# Substitutions in a 65-residue minibinder against a bacterial ribosomal-protein acetyltransferase

## Sequences and site

The target is [Ribosomal protein bS18]-alanine N-acetyltransferase from Gammaproteobacteria, an enzyme that acetylates the N-terminal alanine of ribosomal protein bS18.

Target: MKGSELCFRRMTLADIKWVMKVEREVYQFPWTDKIFNDCIRVGYHCWLALHQQHIVGHAVISVTAGESHMLNLSIAREHQRKGYGRQFIEFLIDEARERNAQTMLLEVRPSNAAAINCYNSAGFNEIGCRKDYYPAPEGREDALLFARQISQPADLHNS

Starting design: MKFTREEAIRILRLISLDEIELGDVDDYSIDELIDAIREILDKYEDEIPPPLGFVARRILRRLEQ

Structure prediction before any mutation:
């Protein structure tokens, strides 16, 4: 059956209380509610993923002239390990592609093996590293920089 | 059309964290946007979520070209 398929809708200010519960659960160094509020207000693309009317995750991407950045992606703990992260990533790629992004970029902690495996399976490749990028309990942790070519530009299709 | 100026205004508003009084940023010249974004990154980097700092530095690079 098709019971694992997600739906997506835009995050609104009313959703931020739920978003913060997940954010604090999933991350050691979570974003604040103010940052999510500001992302919505400045026009970044903030999304919720839903399964059968229940919110299972949230994400924030920016899209600028040919590039997209996946700034935040979270799946609620009780909904993890069901392929939802992968489905959400594919939706976000489609959203960025529709807005003419040719590349999607993200940063990930080297210690986050599950996320790295998910991004690799979604076609992202490591392209760099930024030293001492993330806060950590005993100093700072590097960030791995990942990228994926999202598709051919639409102008290469002459039909 | 070029969205780089508009994106600079968006990121400047995000990284200011409302702790820094900005003038009417819609009236800023490109040089004023560059200076404001640099100042915030230099002074407040540890308070900015790292992905937003990364975006800001990429926008600076585009503006300076």
């Amino acid at each position: 059956m098709k019971g694992s398929e997600l739906c997506f809708r835009r995050m609104t200010l009313a959703d931020i209380k739920w978003v913060m519960k997940v954010e604090r659960e999933v991350y050691q160094f979570p974003w604040t509610d103010k940052i999510f509020n500001d992302c919505i207000r400045v026009g970044y693309h903030c999304w919720l993923a839903l399964h059968q009317q229940h919110i299972v995750g949230h994400a924030v991407i920016s899209v600028t002239a040919g590039e997209s950045h996946m700034l935040n992606l979270s799946i609620a703990r009780e909904h993890q390990r069901k392929g939802y992260g992968r489905q959400f990533i594919e939706f976000l790629i489609d959203e960025a592609r529709e807005r003419n992004a040719q590349t999607m970029l993200l940063e990930v902690r080297p210690s986050n093996a599950a996320a790295i495996n998910c991004y690799n399976s979604a076609g992202f490749n490591e392209i760099g590293c930024r030293k001492d990028y993330y806060p950590a309990p005993e100093g700072r942790e590097d960030a791995l920089l990942f990228a994926r070519q999202i598709s051919q530009p639409a102008d290469l299709h002459n039909s | 059309m070029k969205f780089t100026r508009e994106e600079a205004i968006r990121i400047l508003r995000l990284i200011s964290l409302d702790e820094i009084e900005l003038g009417d940023v819609d009236d800023y010249s490109i040089d004023e946007l560059i200076d404001a974004i640099r100042e915030i990154l230099d002074k407040y980097e540890d308070e900015i979520p790292p992905p937003l700092g990364f975006v800001a530095r990429r926008i600076l690079r585009r503006l300076e070209q």

The structures and the outcomes below are all computed by a prediction model; nothing here is measured in an assay. Numbering is sequential along each chain.

Two binder helices form most of the starting interface. In helix 1, E7 lies against target T64, R10 hydrogen-bonds to the backbone of target V42, and L14 fills a pocket of target D38, C39, V42 and Y44. In the loop that follows, D18 forms a salt bridge with target K34. Ahead of helix 3, P49 meets target W31 and I35. Helix 3 then crosses target strands: P50 contacts Y133 and Y134, P51 and L52 contact L71, F54 and V55 contact H69, and R58 and R62 pair with the acid E67.

Each design is compared with the parent sequence, the best design so far. A substitution enters the parent sequence only if its predicted binding is better.

## R13K

R13 sits in helix 1, where it makes only glancing contact with target V42. The substitution keeps the positive charge on a different side chain. The predicted grip of the R13K variant on the target tightens, and K13 enters the parent sequence. K13 now rests firmly against V42, and F54 additionally reaches target Y133. The likely benefit is a steadier nonpolar contact from the lysine chain.

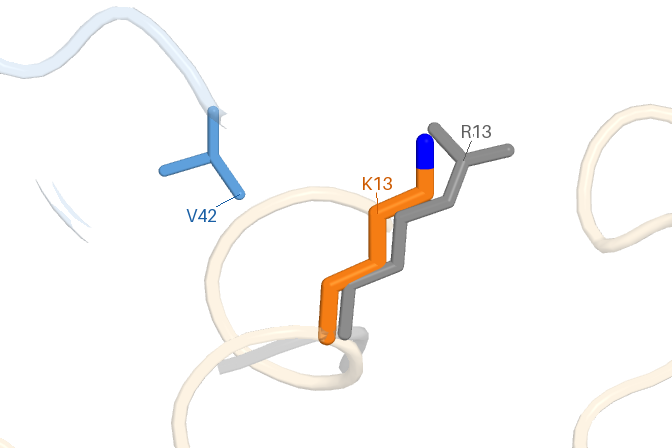
Close-up of R13K beside target V42, with the old side chain in gray, the new one in orange and the target in blue. Dashes in these pictures mark polar contacts in a single prediction; the description keeps to bonds found in a majority of the models.

## L17Y

L17 lies in the loop after helix 1 and has no steady contact with the target. Tyrosine adds an aromatic ring and a hydroxyl. Modeling suggests that, upon L17Y, the binder loses affinity for the target, so L17 stays. Y17 does gain a contact with target K34, and E7 forms a hydrogen bond to the backbone of target A65. These added contacts do not explain the predicted loss.

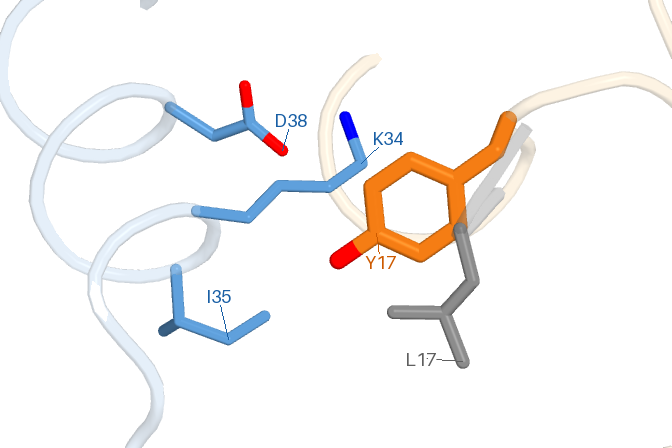
Close-up of L17Y with target K34, I35 and D38.

## P51E

P51, in helix 3, lies against target L71. Glutamate replaces a compact nonpolar side chain with a longer, negatively charged one. Predicted affinity for the target is higher for the P51E variant than for the parent sequence, which now takes up E51. The new side chain hydrogen-bonds to target W31 and still touches L71. The gain probably reflects this added polar contact, which proline's side chain cannot make.

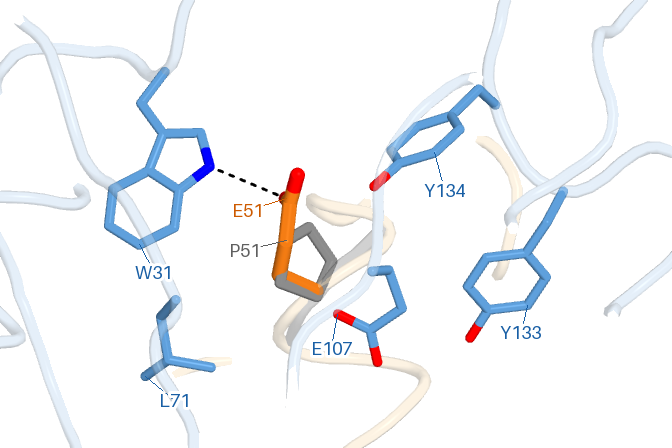
Close-up of P51E with target W31, L71, E107, Y133 and Y134.

## R58Y

R58, further along helix 3, forms a salt bridge with target E67 and touches target H69 and L105. Tyrosine keeps some polarity but loses the positive charge. The R58Y variant is predicted to be a weaker binder than the parent sequence, and R58 is retained. Y58 hydrogen-bonds to E67 and touches H69, but the L105 contact is gone. Elsewhere, F3 gains T64 and F54 gains R130. Losing the charge pairing with E67 may account for part of the deficit in this background.

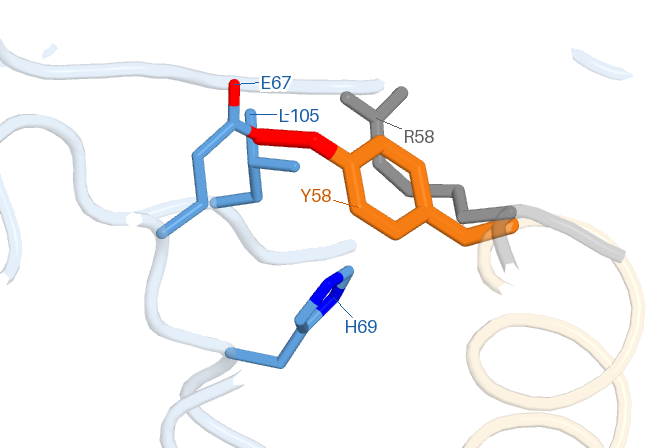
Close-up of R58Y with target E67, H69 and L105.

## F54S, V55L and R58Y

This design combines three helix 3 substitutions. F54 touches target H69, E107 and L145, and its backbone hydrogen-bonds to target Y133; V55 touches H69; R58 pairs with E67. As a variant of the parent sequence, the triple substitution is predicted to be an equally effective binder of the target, and none of it is carried forward. S54 hydrogen-bonds to E107 and keeps the backbone bond to Y133. L55 spans Y44, H69 and L71, while Y58 touches E67 and H69. L52 gains W31, but L14 loses V42. Gains at one position may offset losses at another, though this design cannot separate them.

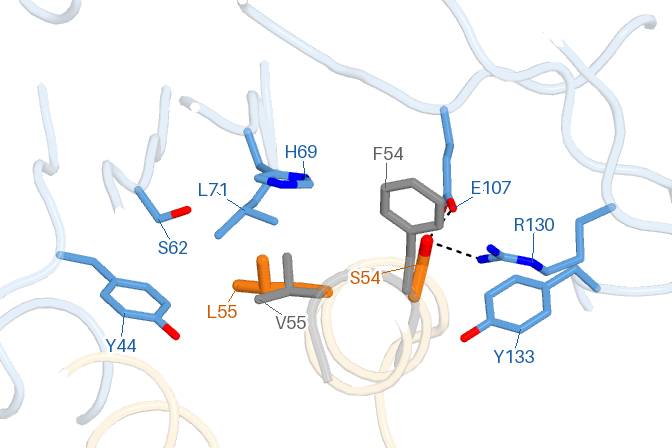
Close-up of F54S and V55L from the triple substitution, with target Y44, S62, H69, L71, E107, R130 and Y133.

## F54S

Here the serine is tested alone, replacing the same large aromatic ring beside target H69, E107 and L145. The predicted grip of the F54S variant on the target neither tightens nor loosens, and the parent sequence keeps F54. S54 hydrogen-bonds to E107 and touches Y133, but the contacts with H69 and L145 disappear, as does the backbone bond to Y133. A polar contact with an acidic residue plausibly compensates for the lost nonpolar surface.

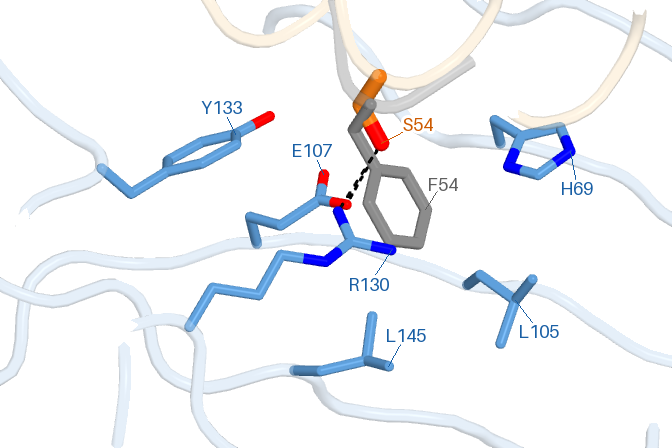
Close-up of F54S with target H69, L105, E107, R130, Y133 and L145.

## F54W

At the same position, tryptophan enlarges the ring and adds a group able to hydrogen-bond. Modeling suggests that, upon F54W, the binder loses affinity for the target; F54 remains. W54 hydrogen-bonds to E107 and touches R130 and Y133, but gives up H69 and L145. Neighboring V55 also loses H69. Since serine makes the E107 bond without a predicted loss, the bulk of tryptophan is the likelier problem.

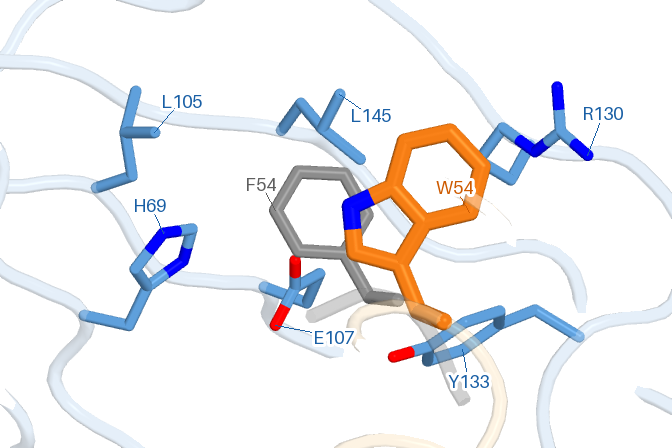
Close-up of F54W with target H69, L105, E107, R130, Y133 and L145.

## E51Y

E51, now part of the parent sequence, hydrogen-bonds to target W31 and touches L71. Tyrosine trades its negative charge for an aromatic ring. Predicted affinity for the target is far lower for the E51Y variant, and E51 stays. The model does not place the variant reliably, so no new contacts can be read. Losing the acidic group that bonds to W31 is a plausible cause.

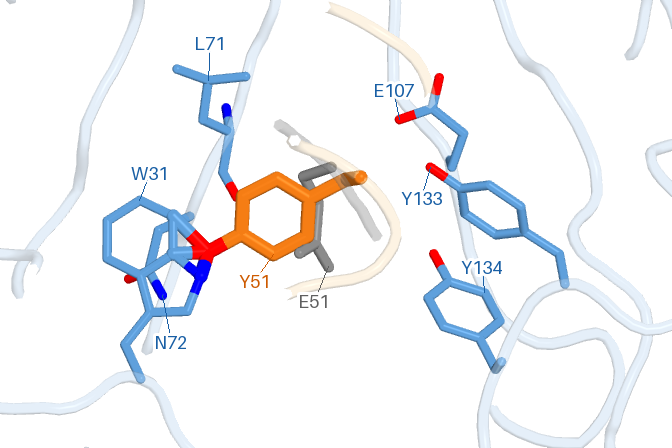
Close-up of E51Y with target W31, L71, N72, E107, Y133 and Y134.

## E7I, R10V and V55S

Two of these substitutions fall in helix 1 and one in helix 3. E7 touches target T64, R10 hydrogen-bonds to the backbone of V42 and lies against its side chain, and V55 touches H69. The triple variant is predicted to be a far weaker binder than the parent sequence, which is unchanged. I7 still meets T64, V10 touches V42 and Y44, and S55 still meets H69. L52 gains W31 and L71, and R57 moves away from the like charge of R130, yet D18 now sits near the like charge of D38. The missing R10 hydrogen bond is one candidate cause, but the three effects are not isolated.

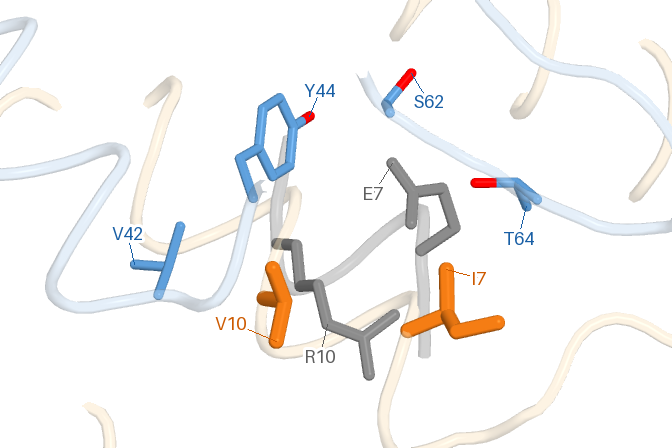
Close-up of E7I and R10V from the triple substitution, with target V42, Y44, S62 and T64.

## E51D

Aspartate keeps the negative charge of E51 on a shorter side chain, at the position that bonds to target W31 and touches L71. As a variant of the parent sequence, E51D is predicted to be a far weaker binder of the target, so glutamate remains. D51 still touches L71 and hydrogen-bonds to Y134, but loses W31 and lies near the like charge of E107. L52 also gains L71, and R62 bonds to the backbone of T64. The shorter acid probably cannot serve W31 as glutamate does.

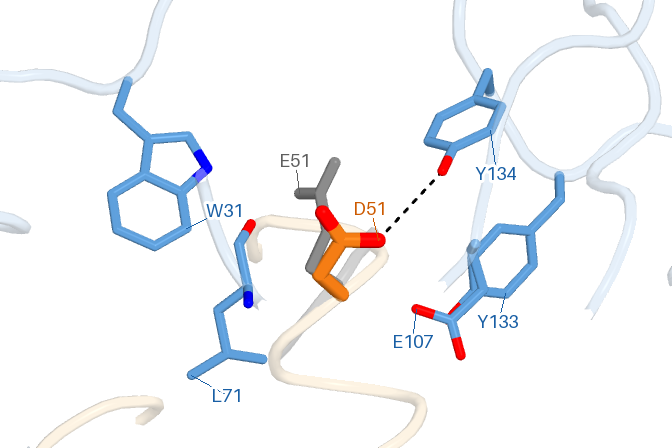
Close-up of E51D with target W31, L71, E107, Y133 and Y134.

## P50K

P50 opens helix 3, where its backbone hydrogen-bonds to target Y133 and its ring lies against Y133 and Y134. Lysine puts a long, charged chain there. The predicted grip of the P50K variant on the target loosens greatly, and P50 is kept. The model gives no dependable placement for the variant, so its contacts stay unknown. A flexible charged chain is likely a poor substitute for a compact nonpolar ring between two tyrosines.

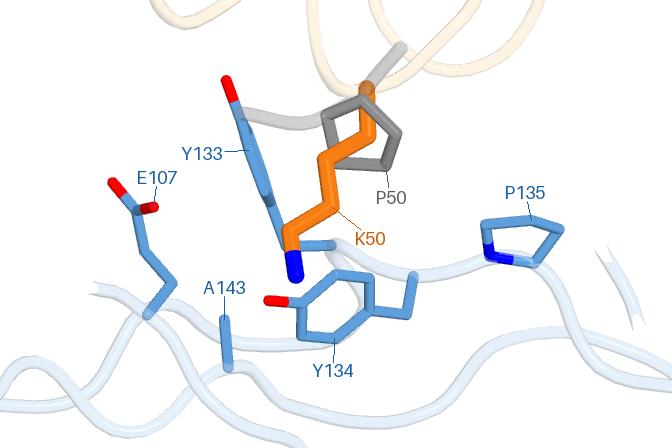
Close-up of P50K, with the variant laid onto the earlier design's pose, and target E107, Y133, Y134, P135 and A143.

## D18E

D18 sits in the loop after helix 1, against target K34. Glutamate extends the side chain while preserving its charge. Modeling suggests that, upon D18E, the binder retains its affinity for the target, and the parent sequence keeps D18. E18 makes only a marginal contact with K34. Either acid still offers a negative charge near the lysine, which may be why the weaker contact costs little.

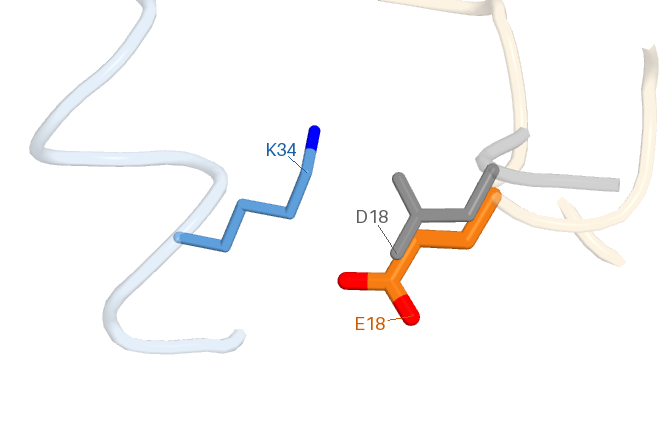
Close-up of D18E with target K34.

## L14V, F54S and V55L

This design trims L14, which touches target D38, C39, V42 and Y44, and brings back the F54S and V55L pair without R58Y. Predicted affinity for the target is higher than that of the parent sequence, which now adopts all three substitutions. V14 keeps D38, C39 and V42 but loses Y44. S54 bonds to E107 and keeps its backbone bond to Y133, while L55 touches H69 and L71. L52 exchanges I35 for W31. F54S alone is predicted to be neutral, so the gain probably needs V14, L55 or the combination; their shares are unresolved.

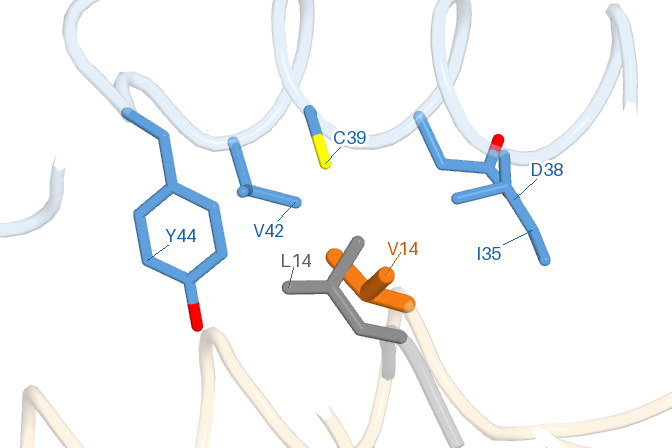
Close-up of L14V from the triple substitution, with target I35, D38, C39, V42 and Y44.

## R58F

In the updated parent sequence, R58 still forms its salt bridge with target E67 and touches H69. Phenylalanine removes both charge and polarity. The R58F variant is predicted to be no different from the parent sequence in binding, and R58 stays. F58 touches T64, E67 and H69, while S54 loses Y133. Aromatic contact may make up for the lost salt bridge here; R58Y was tested in a different background, so the two are not directly comparable.

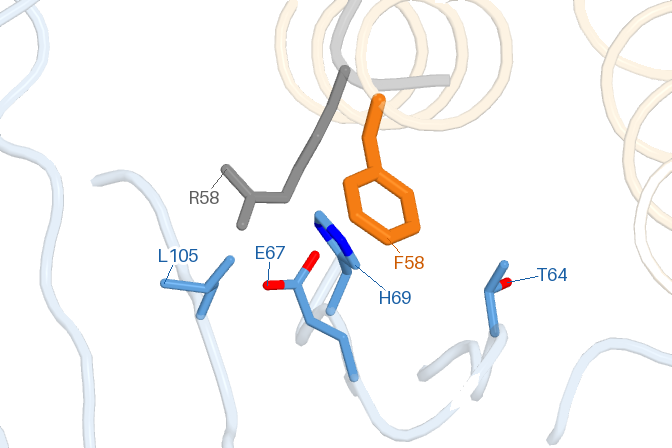
Close-up of R58F with target T64, E67, H69 and L105.

## E7L, E45I and E51R

Three glutamates change together: E7 against target T64, E45 in helix 2 with no steady contact, and E51 bonded to W31 and touching L71. As a variant of the parent sequence, the triple substitution is predicted to be a far weaker binder of the target, and all three glutamates remain. None of the new side chains has a reliable modeled position. Reversing the charge at E51 is a plausible contributor, given the predicted losses with E51Y and E51D, but the effects cannot be separated.

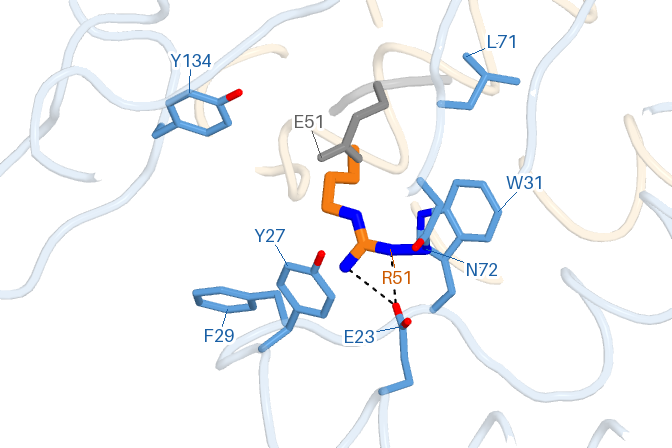
Close-up of E51R from the triple substitution, with target E23, Y27, F29, W31, L71, N72 and Y134.

## R57E

R57, in helix 3, lies close to target R130, a pairing of like charges. Glutamate reverses the binder's charge. The predicted grip of the R57E variant on the target neither tightens nor loosens, so R57 remains. E57 forms a salt bridge with R130, and L52 gains I35. The contacts look more favorable, and they do not explain the absence of a predicted gain.

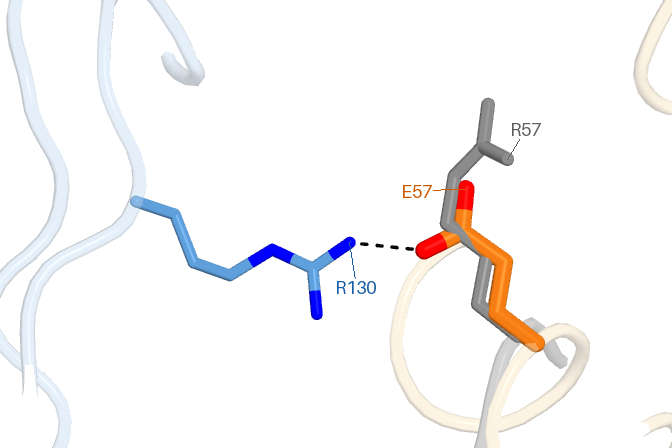
Close-up of R57E with target R130.

## E7D

E7, near the start of helix 1, touches target T64. Aspartate shortens the side chain and keeps the acid. Modeling suggests that, upon E7D, the binder gains affinity for the target, and D7 enters the parent sequence. D7 hydrogen-bonds to T64 while still touching it. Nearby, M1 meets A65 and F3 meets E67; V14 also regains Y44. The new polar contact with T64 is a likely source of the gain, perhaps helped by these neighbors.

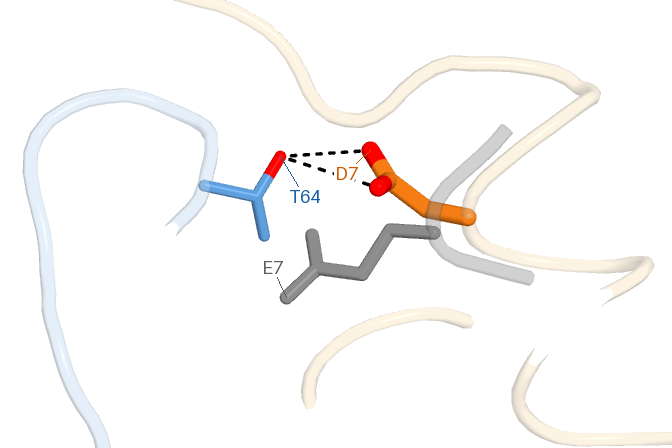
Close-up of E7D with target T64.

## P49R

P49, in the loop before helix 3, lies against target W31 and I35. Arginine brings length and positive charge. Predicted affinity for the target is lower for the P49R variant than for the parent sequence, and P49 stays. R49 keeps both contacts and adds a hydrogen bond to the backbone of F29, so the contacts do not explain the predicted loss.

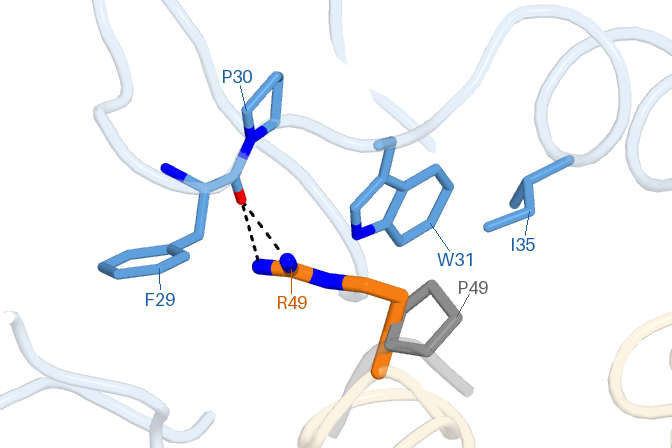
Close-up of P49R with target F29, P30, W31 and I35.

## Overall best design

The best design is the parent sequence as it stands after E7D. It carries E7D, R13K, L14V, P51E, F54S and V55L, and is predicted to bind far better than the starting design.

Final design: MKFTREDAIRILKVISLDEIELGDVDDYSIDELIDAIREILDKYEDEIPPELGSLARRILRRLEQ

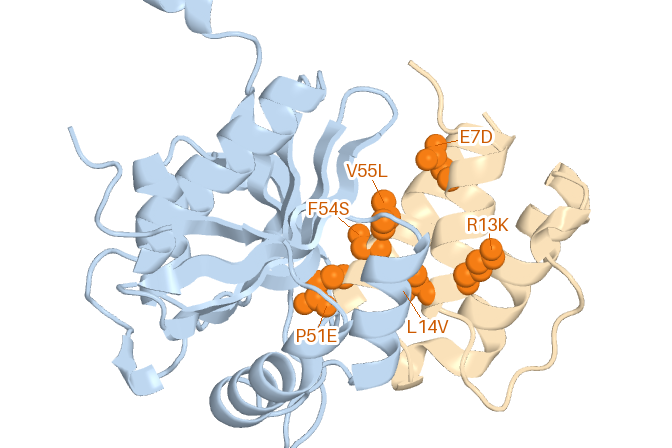
The whole final complex, with the target in pale blue, the binder in pale orange and the side chains that differ from the start as orange spheres.

## What this target wants from a binder

The predictions favor a compact, precisely matched helix 3. Position 51 is the most demanding: glutamate, bonded to target W31 and resting on L71, is favored over proline, aspartate and tyrosine, and arginine appears only in a failing combination. Proline is favored at 50, between target Y133 and Y134, and at 49, against W31 and I35; the charged replacements tried there are best avoided.

At position 54, small and polar serine suits target E107 as well as phenylalanine does, whereas tryptophan is disfavored. Leucine at 55, over H69 and L71, and valine at 14, in the D38, C39 and V42 pocket, belong to a favorable combination, but neither is proven alone.

In helix 1, a short acid at position 7 suits T64, and lysine at 13 suits V42. R10 is worth keeping for its bond to the V42 backbone, although its replacement was tested only alongside others. An acid at 18 faces K34, with length mattering little.

Charge pairing alone is an unreliable guide. Arginine at 58 pairs with E67, yet its replacements range from neutral to worse, and a new salt bridge from position 57 to R130 brings no predicted gain. Extra contacts can mislead too, as L17Y and P49R show.